Shaping a nanobody against a bacterial anti-sigma factor antagonist

The site on this bacterial anti-sigma factor antagonist posed a problem of mixed chemistry. Its largely helical surface placed hydrophobic side chains beside charged and polar ones, so a binder had to cover oily patches while finding partners for groups that would otherwise be surrounded by water. Nothing was tested at the bench; all structures and effects on binding were a model's predictions.

Target sequence: MDINRTHYNRCSVVWANGRIDTNTAPDLEKAFKEVINENKANIVFDMDEVNFISSRGIWVILETQKACKREDGDFVIAQANEDIKKSLDLAGVQHFVHMYDDLIEAVGSF

Starting nanobody: QVQLQESGGGLVQAGGSLRLSCAASGSVSPSSAMGWYRQAPGKQREFVAISLLTLIYYAGSVKGRFTISRDNAKNTVYLQMNSLEPEDTAVYYCNVWQRKKEYWGQGTQVTVSA

Backbone model:
């Protein structure tokens, strides 16, 4: 799993590829924590190349969103495919995290 | 506003079991995340378990020994704790995360003696 970060004036984009599972979710969690620790609590998670997410990965999303809110920021998702959206919706993530089809729209929400 | 009331803590010998309950009152959504955290003396509060719709997830240290369950009709979350060990000794906190707000109970003490 590769992880990239791009910092803009109003938010940071964190991008990851492949599977978010028990083996990879800890690296993603660490990346989110580092961004928040740099006082950048407005995060766009770009899921364009993510093809799987486990319960561990969903928990990381929820805990990261909580952490962003504690710092008066927000956490949003961009470009999740239909299978990923279904997994997130069944878990209930849509009640906490706004999902955008378009990365530019997600960045512009900030 | 949500108020949380934990119960079921106490003193138990190693290998024993306890069942914690947390009743939530007020405006609680069926789509809220309900869970348990714990804090041992001198340590940071740590995650134990969460229930949100189809998501059920446990900290590695309790998986297989603890079971979270939820009664949405009663707005109550439970933690069945089996095969308790002295390192499970902590104050256990109920947590509800509901859209924009996070709620905590006052905690219930669990003490596991050797």
């Amino acid at each position: 799993m590769d992880i990239n970060r791009t910092h803009y004036n109003r938010c940071s984009v964190v991008w990851a590829n492949g599977r978010i599972d028990t083996n990879t979710a800890p690296d993603l969690e660490k990346a989110f924590k580092e961004v928040i620790n740099e006082n950048k609590a407005n995060i766009v998670f770009d899921m364009d190349e993510v093809n799987f997410i486990s319960s561990r990965g969903i928990w990381v999303i929820l805990e990261t969103q909580k952490a962003c809110k504690r710092e008066d920021g927000d956490f949003v998702i961009a470009q999740a495919n239909e299978d990923i959206k279904k997994s997130l919706d069944l878990a209930g993530v849509q009640h906490f995290v706004h999902m955008y089809d378009d990365l530019i729209e997600a960045v512009g929400s900030f | 506003q949500v108020q949380l009331q934990e119960s079921g803590g106490g003193l138990v010998q190693a290998g024993g079991s306890l069942r914690l309950s947390c009743a939530a009152s007020g405006s609680v959504s069926p789509s809220s995340a309900m869970g348990w955290y714990r804090q041992a003396p001198g340590k940071q509060r740590e995650f134990v378990a969460i229930s949100l719709l189809t998501l059920i997830y446990y900290a590695g240290s309790v998986k297989g020994r603890f079971t979270i369950s939820r009664d949405n009709a009663k707005n109550t979350v439970y933690l069945q704790m089996n095969s308790l060990e002295p390192e499970d000794t902590a104050v256990y906190y109920c947590n509800v995360w509901q859209r924009k707000k996070e709620y905590w109970g006052q905690g219930t003490q669990v003490t596991v003696s050797a």

Residues are numbered sequentially along each chain, without an antibody scheme. Initially, the binder's CDR2 lay against the target's Ile58, Trp59, Leu62 and Ala91, while CDR3 reached its Gln65, Lys66, Lys69 and Arg70. Each variant was made from, and compared with, the best design so far, called the parent sequence.

Carrying p.Leu52Tyr/p.Glu102Asp, the binder was predicted to bind far worse than the parent sequence. Its Leu52 had nestled against target Leu62, Ala91, Gly92 and Phe96, and its Glu102 had formed salt bridges with Lys66 and Arg70. No reliable complex emerged. Tyrosine may have crowded the patch, or the shorter aspartate may have fallen short of its partners.

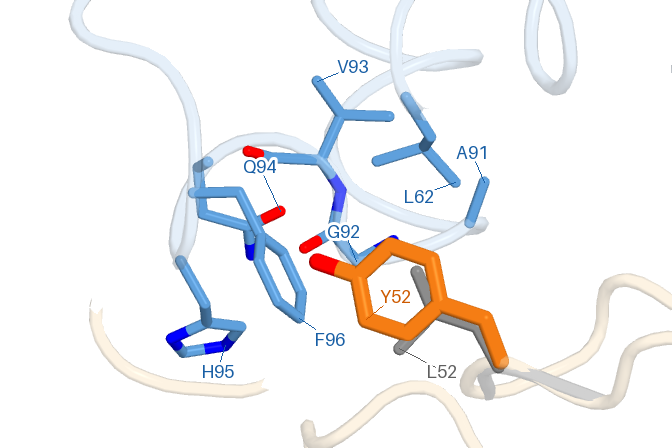
The p.Leu52Tyr substitution is laid onto the parent's pose near target Leu62, Ala91 and Phe96, with the old side chain gray, the new one orange and target residues blue. These views use one predicted model apiece and draw its polar contacts as dashes; a bond that most other predictions lack is treated as absent in the text.

The predicted effect of p.Ala33Leu/p.Tyr57Gly on binding was strongly negative. Binder Ala33, in CDR1, had only grazed target Phe96, whereas Tyr57 had covered target Ser55, Arg56 and Trp59 and hydrogen-bonded to the arginine. The variant could not be placed with confidence. Glycine removed that ring and may have loosened CDR2, although the leucine could also have contributed.

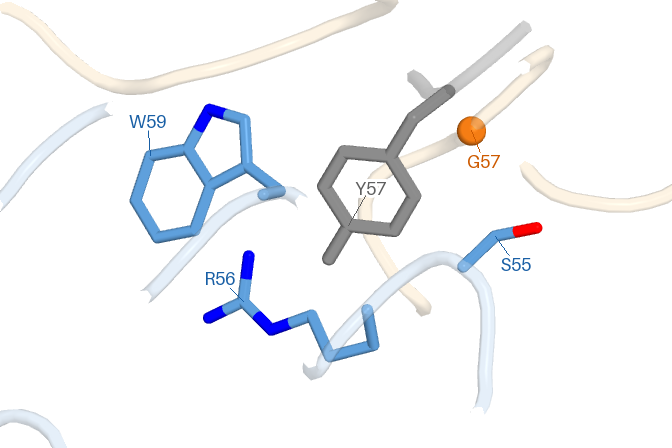
The p.Tyr57Gly substitution is shown beside target Ser55, Arg56 and Trp59.

Given p.Leu53Gln/p.Trp97Tyr, the model expected greatly diminished binding. Binder Leu53 had rested on target Ala91 and Gly92, while Trp97 had hydrogen-bonded to target Gln65 and lain against it, Lys66, Lys69 and Phe96. With no trustworthy arrangement to inspect, the contacts could not show which substitution did the harm.

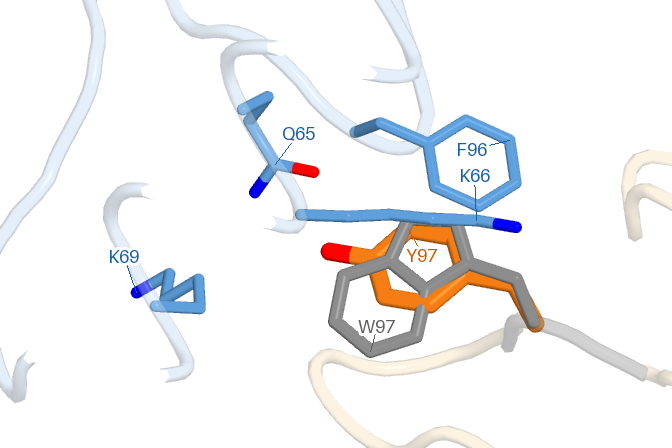
The p.Trp97Tyr substitution is overlaid on the parent's pose near target Gln65, Lys66, Lys69 and Phe96.

With p.Leu52Trp, the binder was severely impaired in predicted binding. This substitution alone left the model without a convincing complex. Tryptophan is hydrophobic too, so the likely difficulty was shape: the space that leucine occupied among target Leu62, Ala91, Gly92 and Phe96 seemed unable to take a broad, rigid double ring.

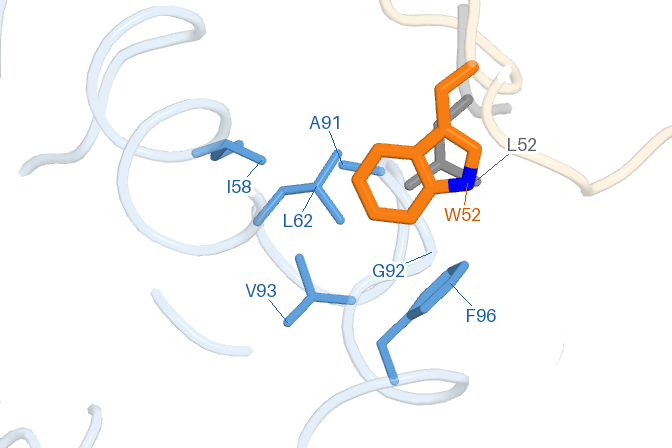
The p.Leu52Trp substitution is shown among target Leu62, Ala91, Gly92 and Phe96.

The computed effect of p.Leu55Phe/p.Tyr57Phe on binding was positive. Binder Leu55 had touched target Ser55 and Ile58; phenylalanine kept both and extended to Trp59, Leu62 and Ala91. Binder Phe57 retained the tyrosine's packing but gave up its hydrogen bond to target Arg56. Nearby, binder Leu53 and Thr54 lost some contacts with target Leu90 and Ala91. Wider hydrophobic coverage plausibly outweighed these losses, and both substitutions were carried forward.

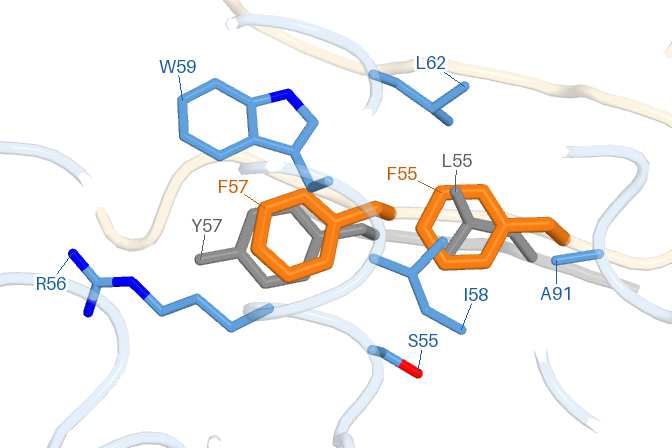
The p.Leu55Phe/p.Tyr57Phe pair is shown with target Ser55, Arg56, Ile58, Trp59, Leu62 and Ala91.

For p.Phe57Tyr/p.Trp97Tyr, the model expected much weaker binding. One substitution restored a hydroxyl near target Arg56, and the other shrank the ring beside target Lys66 and Phe96. No dependable structure resulted. Since tyrosine had been accommodated at position 57 in the starting binder, the CDR3 change or the combination may have been at fault in this background.

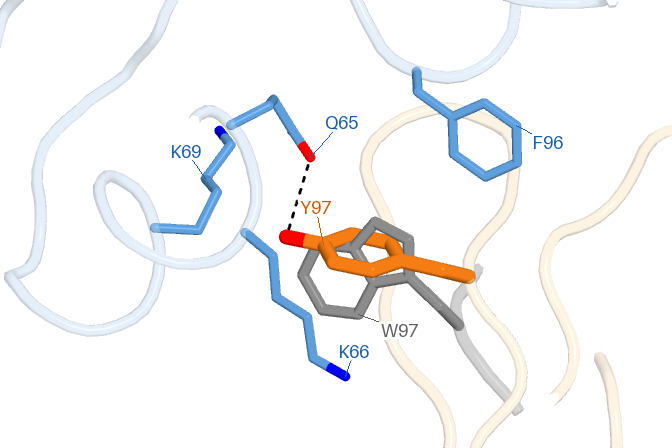
The p.Trp97Tyr substitution is shown beside target Gln65, Lys66, Lys69 and Phe96.

Carrying p.Ala33Gln, the binder improved on the parent sequence in predicted binding. Where alanine had hardly reached target Phe96, glutamine packed against it and hydrogen-bonded to Lys66. That lysine lost its links to binder Tyr37 and Glu102, and binder Trp97 drew away from target Gln65. A longer side chain with a polar tip apparently suited this boundary between a ring and a charge. The substitution was kept.

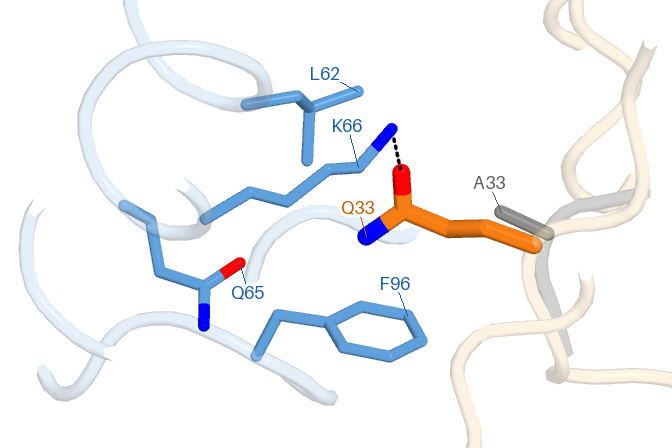
The p.Ala33Gln substitution is shown with target Leu62, Gln65, Lys66 and Phe96.

The modelled effect of p.Ile50Ala/p.Phe57Gly on binding was sharply negative. Binder Ile50 had merely brushed target Trp59 and Lys66, but Phe57 had lain across target Ser55, Arg56 and Trp59. Once again a variant with glycine at 57 yielded no credible complex, suggesting that the ring mattered, though its removal was never examined alone.

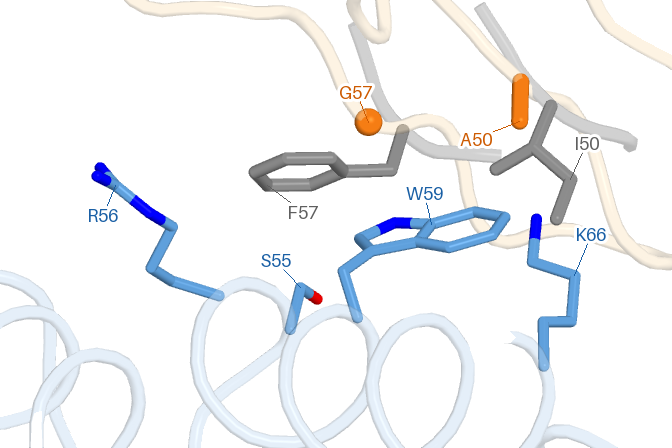
The p.Ile50Ala/p.Phe57Gly pair is shown near target Ser55, Arg56, Trp59 and Lys66.

Given p.Trp97Val/p.Lys100Trp, expected binding was greatly diminished. Binder Trp97 had leaned on target Lys66, Lys69 and Phe96, and binder Lys100 had formed a salt bridge with target Asp74. The model could not settle on a placement. Valine offered much less surface and tryptophan no charge, so either loss could have contributed.

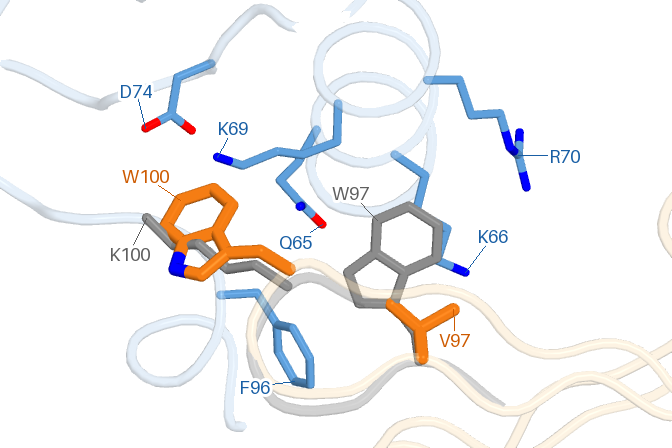
The p.Trp97Val/p.Lys100Trp pair is laid onto the parent's pose near target Lys66, Lys69, Asp74 and Phe96.

With p.Ser31Asp, the binder was essentially unchanged in predicted binding. Aspartate preserved the serine's contact with target His95 and added a hydrogen bond to it. The cost of stripping water from a carboxylate may have cancelled that gain, and the parent sequence stayed as it was.

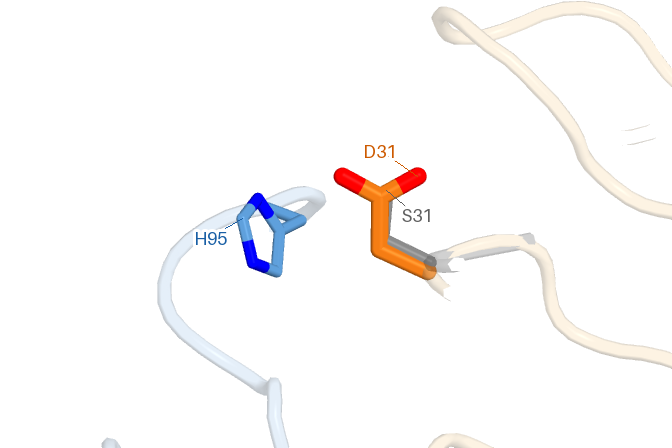
The p.Ser31Asp substitution is shown beside target His95.

The predicted effect of p.Lys100Met on binding was about neutral. The binder's lysine had paired with target Asp74 while lying against the similarly charged Lys69. Methionine still touched Lys69 and also reached target Phe96. Added packing and relief from repulsion seemingly balanced the lost salt bridge, and lysine was retained.

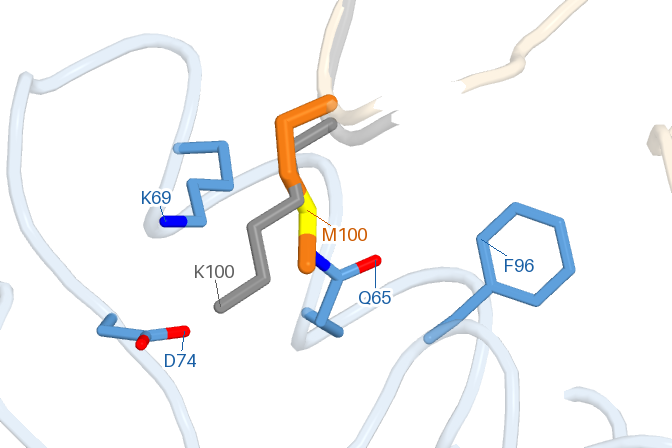
The p.Lys100Met substitution is shown with target Lys69, Asp74 and Phe96.

For p.Ile50Thr/p.Leu52Arg, the model expected far poorer binding. It found no reliable way to seat the variant. Threonine altered only glancing contacts with target Trp59 and Lys66, whereas arginine brought length and charge to the hydrophobic patch around target Phe96. Arginine was the likelier cause, though the pair did not prove it.

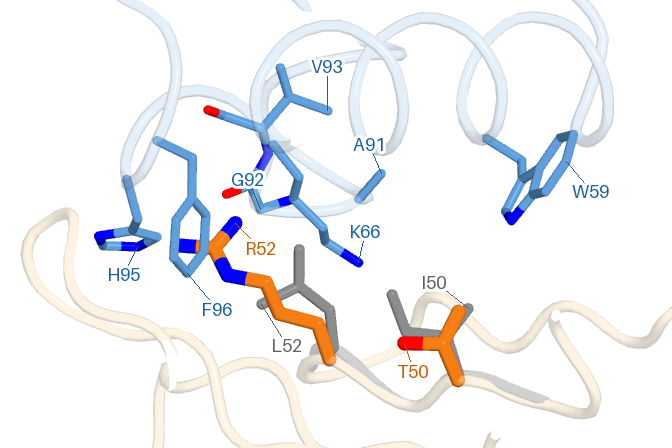
The p.Ile50Thr/p.Leu52Arg pair is overlaid on the parent's pose near target Trp59, Lys66, Ala91 and Phe96.

Carrying p.Phe55Ile, the binder fell far below the parent sequence in computed binding. Isoleucine held on to target Ser55, Ile58 and Ala91 but missed Trp59 and Leu62. Binder Leu53 regained target Ala91, while binder Leu52 and Phe57 lost target Gly92 and Ser55, respectively. Hydrophobicity alone appeared insufficient at position 55: like the original leucine, isoleucine lacked the ring's reach.

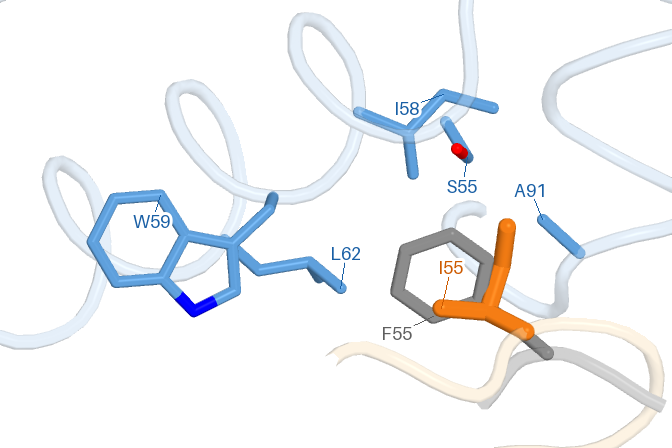
The p.Phe55Ile substitution is shown among target Ser55, Ile58, Trp59, Leu62 and Ala91.

The modelled effect of p.Ile50Arg/p.Leu52Lys on binding was strongly negative. No well-defined complex was obtained. Arginine may have been repelled by target Lys66, which isoleucine had skimmed, and the new lysine would have placed a charge in the nonpolar space that leucine had filled.

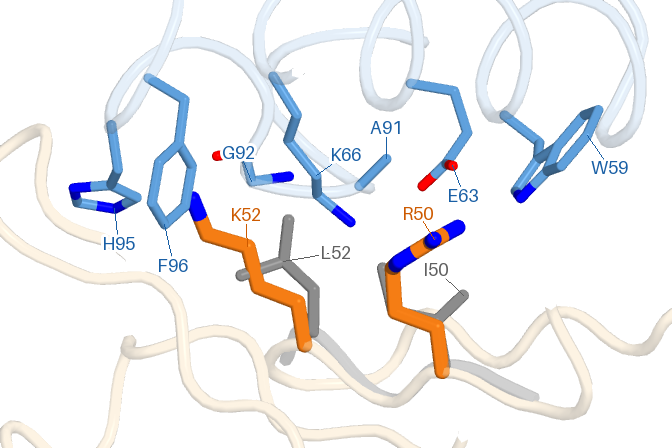
The p.Ile50Arg/p.Leu52Lys pair is laid onto the parent's pose near target Trp59, Glu63, Lys66 and Phe96.

Given p.Phe55Tyr, the model expected binding to be roughly unaltered. Tyrosine kept all of the phenylalanine's packing and added hydrogen bonds to the backbone of target Ser55 and Trp59. The ring seemed to supply the benefit, with the hydroxyl perhaps only repaying the cost of its burial. Phenylalanine remained in the parent sequence.

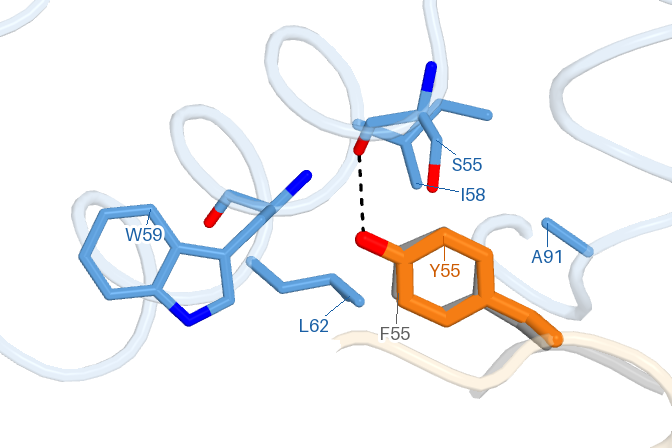
The p.Phe55Tyr substitution is shown among target Ser55, Ile58, Trp59, Leu62 and Ala91.

With p.Trp97Tyr/p.Arg99Gly, the binder was improved in predicted binding. Tyrosine kept the tryptophan's contacts with target Lys66 and Phe96, left Lys69, and both touched and hydrogen-bonded to Gln65. Binder Tyr37 recovered its hydrogen bond to target Lys66 and binder Lys100 gained one to the backbone of target Phe96, while binder Thr54 lost one to the backbone of target Leu90. Neither residue at position 99 made a lasting contact. Because Tyr97 had appeared in poor variants earlier, its success may have depended on context, such as a more pliable loop with Gly99 or the presence of Gln33. Both substitutions were kept.

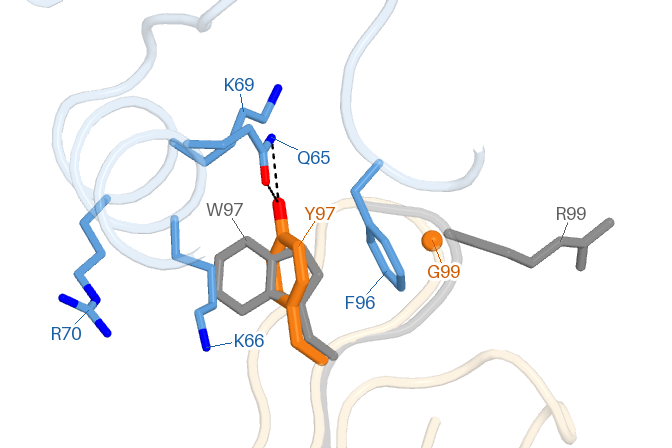
The p.Trp97Tyr/p.Arg99Gly pair is shown with target Gln65, Lys66, Lys69, Arg70 and Phe96.

The best design overall carried p.Ala33Gln/p.Leu55Phe/p.Tyr57Phe/p.Trp97Tyr/p.Arg99Gly. It was predicted to bind far better than the starting nanobody, and its interface was modelled with confidence.

Final sequence: QVQLQESGGGLVQAGGSLRLSCAASGSVSPSSQMGWYRQAPGKQREFVAISLLTFIFYAGSVKGRFTISRDNAKNTVYLQMNSLEPEDTAVYYCNVYQGKKEYWGQGTQVTVSA

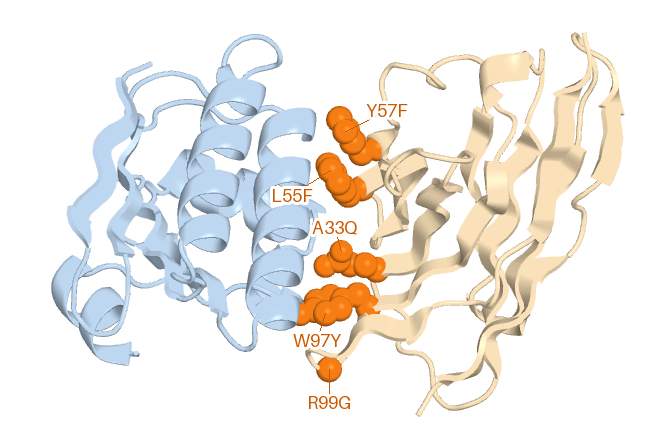
The whole final complex is shown with the target pale blue, the binder pale orange and the side chains that differ from the start as orange spheres.

For this target, the predictions favored a closely fitted hydrophobic core in CDR2: leucine at 52 against target Leu62, Gly92 and Phe96, phenylalanine or tyrosine at 55 reaching Trp59 and Leu62, and a ring at 57 over Arg56 and Trp59. Beside that core they favored side chains combining packing with hydrogen bonding, namely Gln33 toward target Lys66 and Phe96, and Tyr97, in company with Gly99, toward target Gln65. The binder's framework supplied Phe47 against target Trp59 and Tyr37 bonded to Glu63 and Lys66, while its Lys100 and Glu102 paired with target Asp74 and Arg70, although methionine served about as well at 100. Extra hydrogen bonds at 31 or 55 brought no clear gain. The predictions disfavored added bulk at 52 and a smaller aliphatic side chain at 55 and, on the evidence of paired substitutions only, positive charge at 50 or 52 and loss of the rings at 57 or 97.